A helical minibinder for a Pseudonocardiaceae transcriptional regulator

The target is a helix-turn-helix transcriptional regulator from Pseudonocardiaceae, possibly one domain of it.

Target sequence: MRQDPPVRSYAVTHPAGTIVPPQPPGWHQVLLTTTGAMTLELPDGSWFVPPGAAVEVPAGVPHRVRAVATVRLRTLYLRGARPGPARVVRVVPLLRELLLAAVARAPLYPDDDRAAAALLDLTERELAAATTMTPLLLTLPTDPAARRVAERILAAPGDPAGVDALCRGCGAGRRTVERRFREGTGLGVAAWRRRARLVAALAELADGRPLAGVAHAAGYATPSAFGAMVKAELGSSPGALVRAP

The site combines strands with neighboring proline-rich loops, and the binder is a helical protein of 75 residues.

Starting binder: SILDKLLKAYKQGEKLFSAFTKAINESDDEEEKERLIKIMWEFHDSSEEEIEEKIEKILNSEDKDVLEKVAKVIK

Structure prediction before any mutation:
């Protein structure tokens, strides 16, 4: 049968720096990273996705996946719309094994295969019950002046320039930029830059850069200070966040 | 030949799709990227029995140039 299956998969390893080609439209996708790390770039900002986490992206949501370390992707594609926004989900052992089994056995034809129907039903039930995680989020501000400042930060996150310097030439004064940043992102410019530096630092570490150099580029005097900040913000050490589970 | 090279890469697991991904990432032309992405997913959706005919069809079409790029990326 060469019909389009309702469930497909993708199992490819991508080297660091790869922009993963987008899938054809009409598919809800569940991306599991078994090793490595990636970013999910959404219209509103970017999410850092560590190994062992999964991301749900509904059909029709624009996004770009970038490997920030060599990443082993296991993606399940479900035809048709599913409710809810894009989200990062905690992957407990049962869900992990269901996703891996579905990916390994795809394409799935649940109307013609009772085992496939059972596997898909359990997988979707576990996904629906899965805890949504708060990702490491860089929300882009929507205001044009604030967005220009955010883009300057992203172009060179380690630049030591002060906030006043970052705001020059953006089309608004610093107070306006700070307000628009808080309104659009929940963070002031300095706090947002610290998070952008954290995201860039984790990407470099996942790409194999030494911890000391990564910590220094992120503005920390010592690897211990950087590690403490990462653990405080994300609940895990930098090494743990970028290693395979 | 280009056909033989692409078929060999297809049969070697992820090699063909890694080559497509590299060609897409190296392209500065958005229309070329779209052509590459479309063809990559057509090949991904193809069976081993179908793939040779699909490669030949594209090699005899105006999209031959993008398959030449993919072949150059394959070692």
């Amino acid at each position: 049968m060469r019909q389009d299956p309702p469930v497909r998969s993708y199992a490819v390893t991508h080297p660091a720096g790869t922009i993963v080609p987008p899938q054809p439209p009409g598919w809800h996708q569940v991306l599991l990273t078994t090793t490595g790390a990636m970013t999910l770039e959404l219209p509103d900002g970017s999410w850092f996705v560590p190994p062992g986490a999964a991301v749900e992206v509904p059909a029709g949501v624009p996004h770009r996946v970038r490997a920030v370390a060599t990443v082993r992707l296991r993606t399940l594609y479900l035809r048709g719309a599913r409710p809810g926004p894009a989200r990062v989900v905690r992957v407990v052992p049962l869900l992990r094994e269901l996703l891996l089994a579905a990916v390994a056995r795809a394409p799935l034809y649940p109307d013609d295969d009772r085992a496939a129907a059972a596997l898909l039903d359990l997988t979707e039930r576990e996904l629906a019950a899965a805890t949504t995680m708060t990702p490491l989020l860089l929300t882009l501000p929507t205001d044009p002046a604030a967005r220009r400042v955010a883009e300057r930060i992203l172009a060179a996150p380690g630049d030591p320039a002060g906030v006043d310097a970052l705001c020059r030439g953006c089309g608004a004064g610093r107070r306006t930029v700070e307000r628009r940043f808080r309104e659009g992102t929940g963070l002031g410019v300095a706090a947002w830059r610290r998070r952008a530096r954290l995201v860039a630092a984790l990407a470099e570490l996942a790409d194999g850069r030494p911890l000391a150099g990564v910590a220094h580029a992120a503005g920390y005097a010592t690897p211990s200070a950087f590690g403490a900040m990462v653990k405080a913000e994300l609940g895990s050490s930098p090494g743990a966040l970028v290693r395979a589970p | 030949s280009i056909l033989d090279k692409l078929l060999k890469a297809y049969k070697q697991g992820e090699k063909l799709f890694s080559a497509f991904t590299k060609a897409i990432n190296e392209s500065d032309d958005e229309e070329e990227k779209e052509r590459l992405i479309k063809i990559m997913w057509e090949f991904h959706d193809s069976s081993e029995e179908e793939i040779e005919e699909k490669i030949e069809k594209i090699l005899n079409s105006e999209d031959k140039d993008v398959l030449e790029k993919v072949a150059k990326v394959i070692k």

The target offers a strand running from R8 to H14, further strand residues W27, R74 and Y77, and loops bearing I19, P21, P22, P24 and P107. The binder faces it mainly with helices 2 and 3 and the following loop. All structures and outcomes here are computed predictions, untested by experiment. Each mutant is made from, and compared with, the working design, the best binder so far.

Mutant 1. N to D at position 25 brings a large loss in predicted engagement of the target. N25, on helix 2, rests against target I19 and hydrogen-bonds to its backbone; with D25, no reliable binding geometry emerges. Aspartate is similar in shape but charged and lacks the amide NH2, so the site probably needs a neutral hydrogen-bond donor.

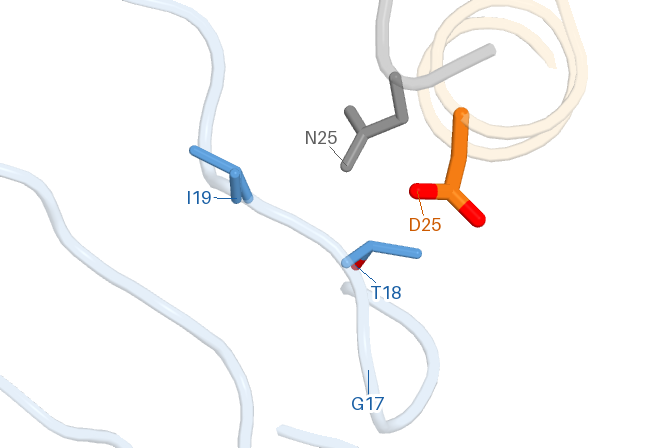
N to D at position 25 near target T18 and I19, with the old side chain gray, the new one orange and target residues blue. The close-ups each come from a single predicted structure, whose polar contacts are dashed; the discussion ignores those that don't recur across predictions.

Mutant 2. W to V at position 41 is strongly unfavorable for predicted binding. W41, on helix 3, lies against target Y10, P22, Q23 and P24 and hydrogen-bonds to the P22 backbone. The mutant cannot be placed with confidence, plausibly because valine supplies neither the broad indole surface nor its NH.

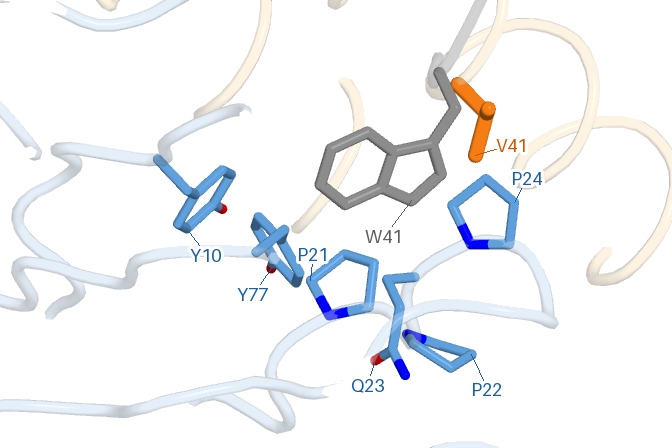
W to V at position 41, overlaid on the earlier pose, near target Y10, P22, Q23 and P24.

Mutant 3. The substitutions are S to A at position 18, T to A at 21 and D to K at 28. Of the two designs, the mutant is the better predicted binder, and it becomes the working design. A21 keeps threonine's contact with target P21 but gives up H14. A18 grazes target V12 as well as T13, and position 28 stays off the interface. Alanine may help by favoring the helix and fitting a tight space, though no substitution can be credited alone.

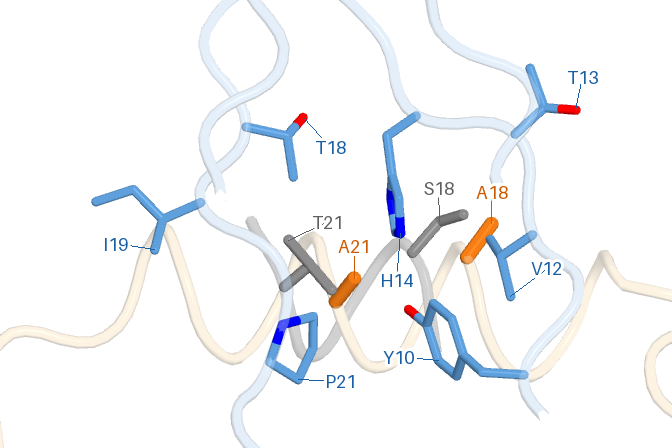
T to A at position 21 and S to A at 18, near target V12, T13, H14 and P21.

Mutant 4. For N to S at position 25 with D to G at 45, the predicted effect on binding is very unfavorable. S25 loses the hold on target I19, while G45 gives up a salt bridge to target R8 and merely brushes P107. Binder W41 also trades target Y10 and the P22 hydrogen bond for R8 and W27. Serine may be too short, and glycine may loosen the loop.

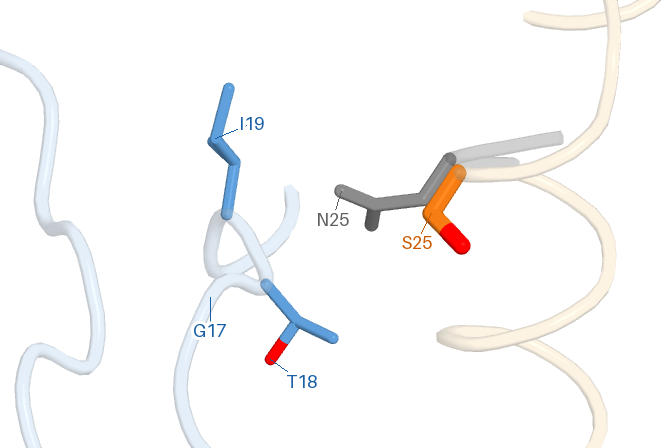
N to S at position 25, near target G17, T18 and I19.

Mutant 5. Carrying A to M at position 18 and A to E at 21, the modelled complex appears far less stable. M18 still only grazes target V12 and T13. E21 keeps target P21 and adds hydrogen bonds to Y10 and H14, so the contacts do not explain the loss. Partly burying a carboxylate may cost more than those bonds repay.

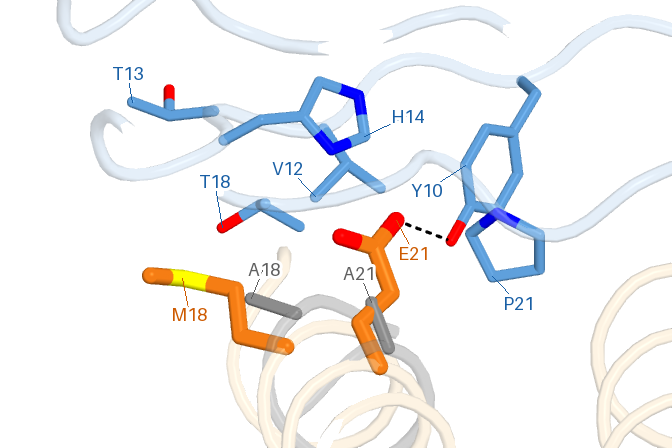
A to E at position 21 and A to M at 18, near target Y10, V12, H14 and P21.

Mutant 6. I to K at position 37, M to V at 40 and S to D at 46 together reduce predicted engagement. I37 and M40 cover target P22 and P21 respectively, whereas K37 scarcely reaches P22 and V40 makes no lasting contact. Position 46 stays off the target, and binder W41 changes partners as in mutant 4. Poorer coverage of the nonpolar proline rings is a likely cause.

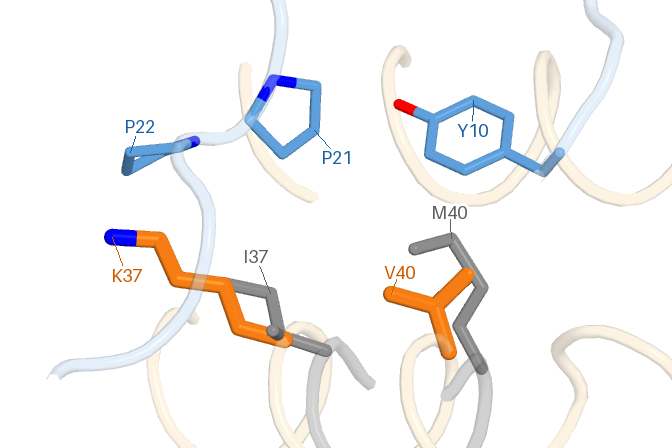
M to V at position 40 and I to K at 37, near target Y10, P21 and P22.

Mutant 7. W to Y at position 41 is strongly unfavorable for computed binding. Tyrosine lies against target P22, Q23 and P24 but loses Y10, Y77 and the hydrogen bond to the P22 backbone, and the binder shifts. An aromatic ring alone seems insufficient; the size and shape of the indole probably matter.

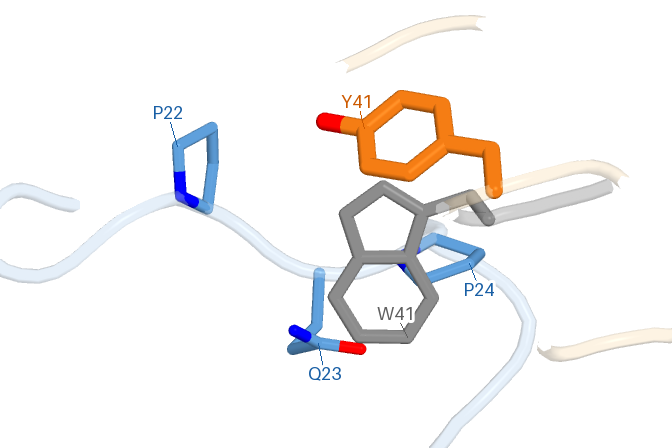
W to Y at position 41, with the old binder overlaid on the new pose, near target P22, Q23 and P24.

Mutant 8. With K to N at position 11, I to M at 37 and D to N at 45, neither mutant nor working design is clearly the better predicted binder, and the substitutions are dropped. Position 11 has no stable contact, and M37 still covers target P22. N45 exchanges the salt bridge to target R8 for contact with R8 and P107 and a hydrogen bond to the S9 backbone. Binder W41 again takes up target R8 and W27. Gains and losses may cancel.

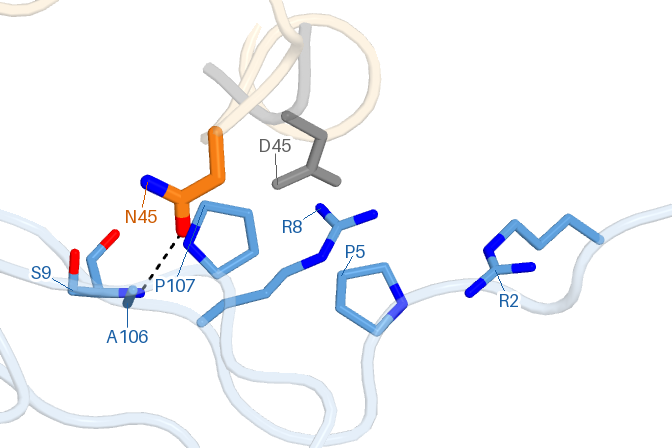
D to N at position 45, near target R8, S9 and P107.

Mutant 9. For A to K at position 21, I to N at 37 and D to M at 45, the expected effect on binding is severely unfavorable. The old residues meet target P21, P22 and R8 respectively; the mutant has no dependable placement. Polar groups facing the prolines and the missing salt bridge could each contribute.

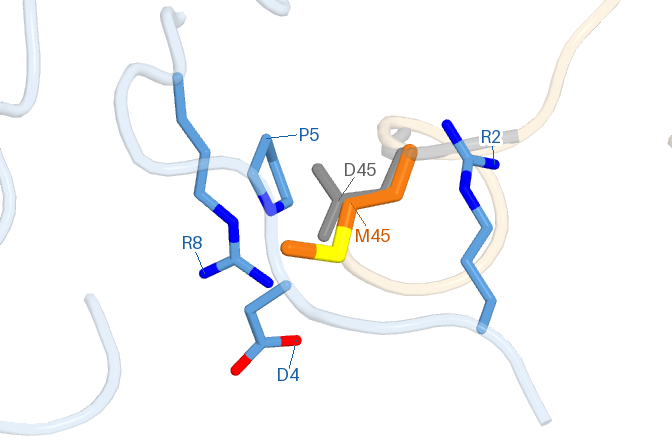
D to M at position 45, overlaid on the earlier pose, near target P5 and R8.

Mutant 10. Carrying N to I at position 25, H to N at 44 and D to I at 45, the modelled complex appears much less stable. I25 touches target T18 but loses the hydrogen bond to I19, and I45 replaces the salt bridge with packing against target P5 and R8. N44 retains the bond to the target S9 backbone and adds one to R8, which makes the isoleucines the likelier cause.

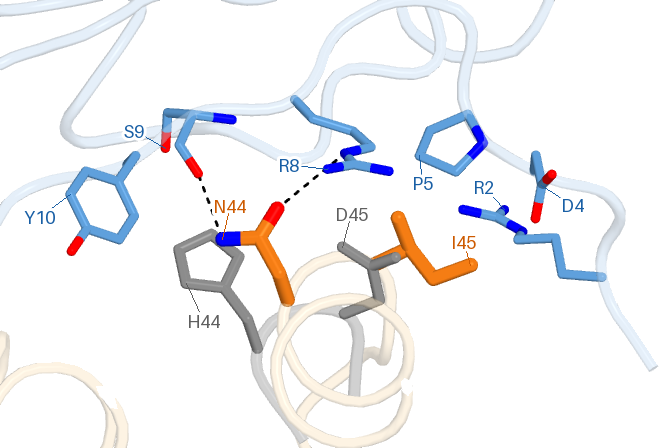
D to I at position 45 and H to N at 44, near target P5, R8 and S9.

Mutant 11. E to M at position 14, A to I at 18 and H to N at 44 bring a large loss in predicted engagement. E14 hydrogen-bonds to the side chain and backbone of target T13 and pairs with R74, roles methionine cannot fill. Crowding at 18 or the change beside target S9 at 44 may add to this, but the mutant's geometry is too uncertain to tell.

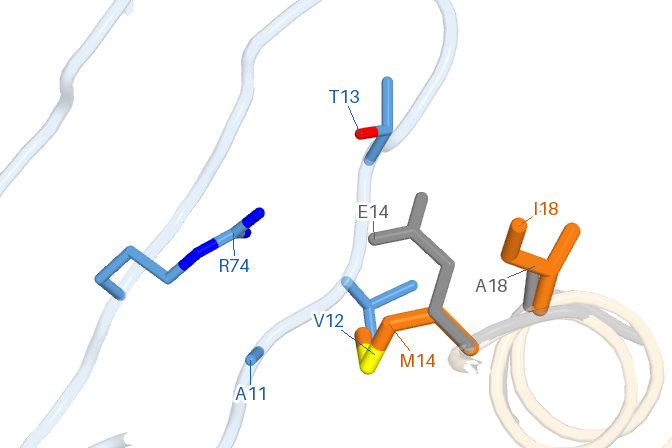
E to M at position 14 and A to I at 18, overlaid on the earlier pose, near target V12, T13 and R74.

Mutant 12. F to M at position 17 with D to N at 45 is favorable for predicted binding, and both enter the working design. M17, like phenylalanine, only skims target V12. N45 gives up the salt bridge to target R8, bonds to the backbone and side chain of S9, and meets A106 and P107. Binder M40 takes over target Y10 from binder W41, which loses its bond to target P22 and gains one from its own backbone to target R8. Since N45 also occurs in the neutral mutant 8, the gain may depend on the accompanying substitutions.

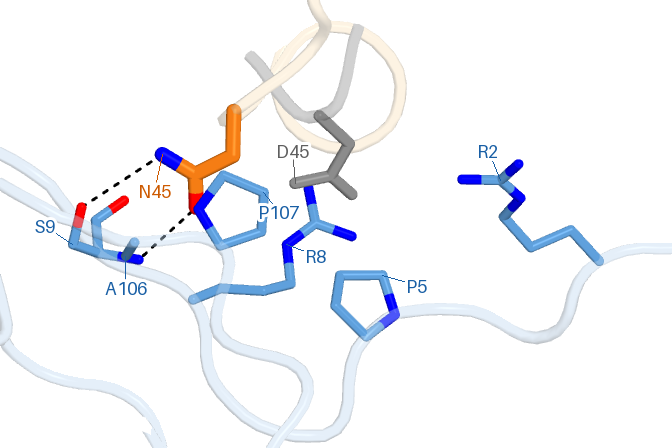
D to N at position 45, near target R8, S9, A106 and P107.

Mutant 13. Against a mutant with N to L at position 25 and W to Q at 41, the working design is by far the better predicted binder. Leucine cannot donate the hydrogen bond to target I19, and glutamine is unlikely to match the indole's spread across target R8, Q23, P24, W27 and Y77. No trustworthy arrangement of the complex results.

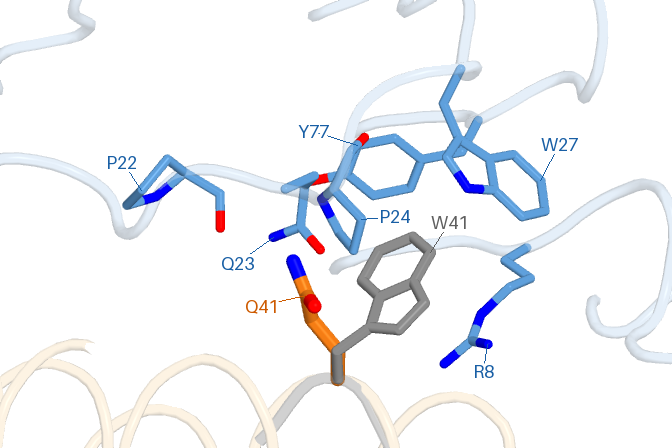
W to Q at position 41, overlaid on the earlier pose, near target R8, P24, W27 and Y77.

Mutant 14. For H to Q at position 44, the predicted effect on binding is favorable, and Q44 joins the working design. Both residues bond to target R8 through their own backbone. Glutamine gives up histidine's contact with target Y10 for a hydrogen bond to the S9 backbone, suggesting that a flexible amide suits this strand better.

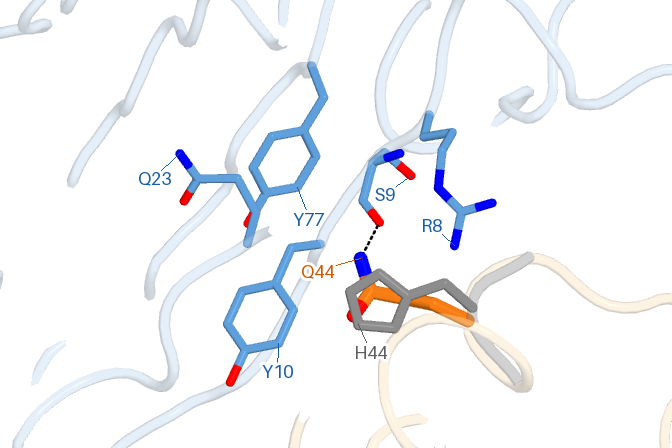
H to Q at position 44, near target R8, S9 and Y10.

Mutant 15. Carrying M to Q at position 40, the modelled complex appears about as stable as before, and M40 stays. Q40 keeps target P21 but loses Y10, while binder Q44 settles against target S9. Considered alongside the valine of mutant 6, this suggests that reach matters more here than strict hydrophobicity.

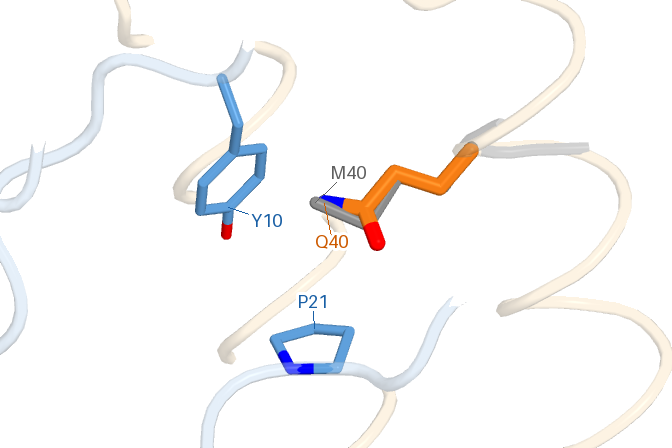
M to Q at position 40, near target Y10 and P21.

Mutant 16. E to L at position 14 with Q to V at 44 brings a large loss in predicted engagement. The binder can no longer be positioned reliably, probably because these nonpolar side chains cannot reproduce the bonds from E14 to target T13 and R74 or from Q44 to target S9.

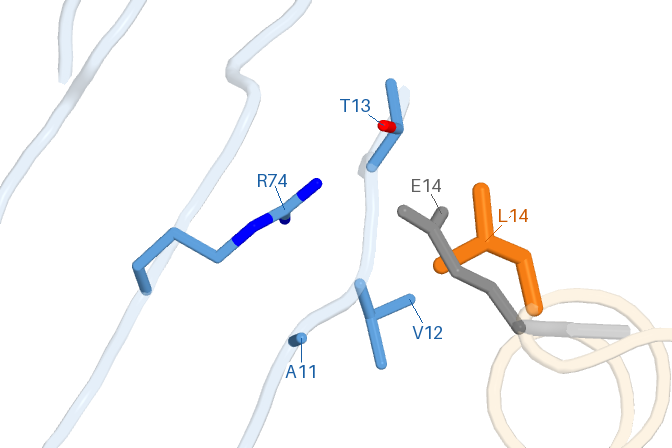
E to L at position 14, overlaid on the earlier pose, near target A11, V12, T13 and R74.

The best design overall is mutant 14, predicted to bind far better than the start and with a confidently modelled interface. Its new residues are M17, A18, A21, K28, Q44 and N45.

Final binder: SILDKLLKAYKQGEKLMAAFAKAINESKDEEEKERLIKIMWEFQNSSEEEIEEKIEKILNSEDKDVLEKVAKVIK

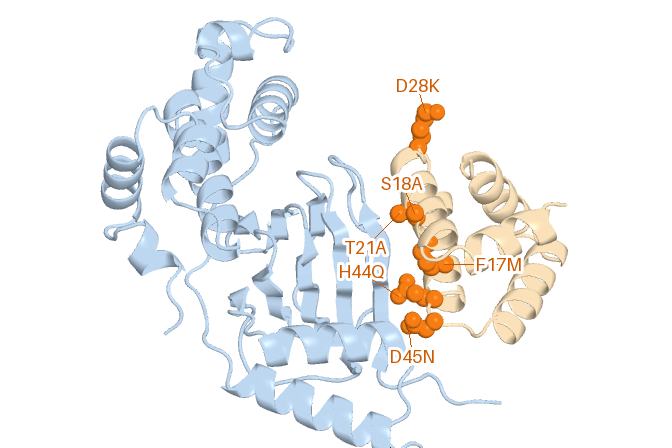
The final complex, with the target pale blue, the binder pale orange and side chains that differ from the start as orange spheres.

The predictions favor a binder that covers the target's prolines and hydrogen-bonds to the backbone on either side. Single substitutions support tryptophan at binder position 41, asparagine at 25 for target I19, and glutamine at 44 for target S9. Combined substitutions point, less certainly, to glutamate at 14 for target T13 and R74, small residues at 18 and 21, a nonpolar side chain at 37, and asparagine or aspartate at 45. Position 40 accepts methionine or glutamine, both long enough to reach target P21. The predictions disfavor shrinking W41, removing the amide at 25, placing charge against the prolines, and putting nonpolar side chains at 14, 44 or 45.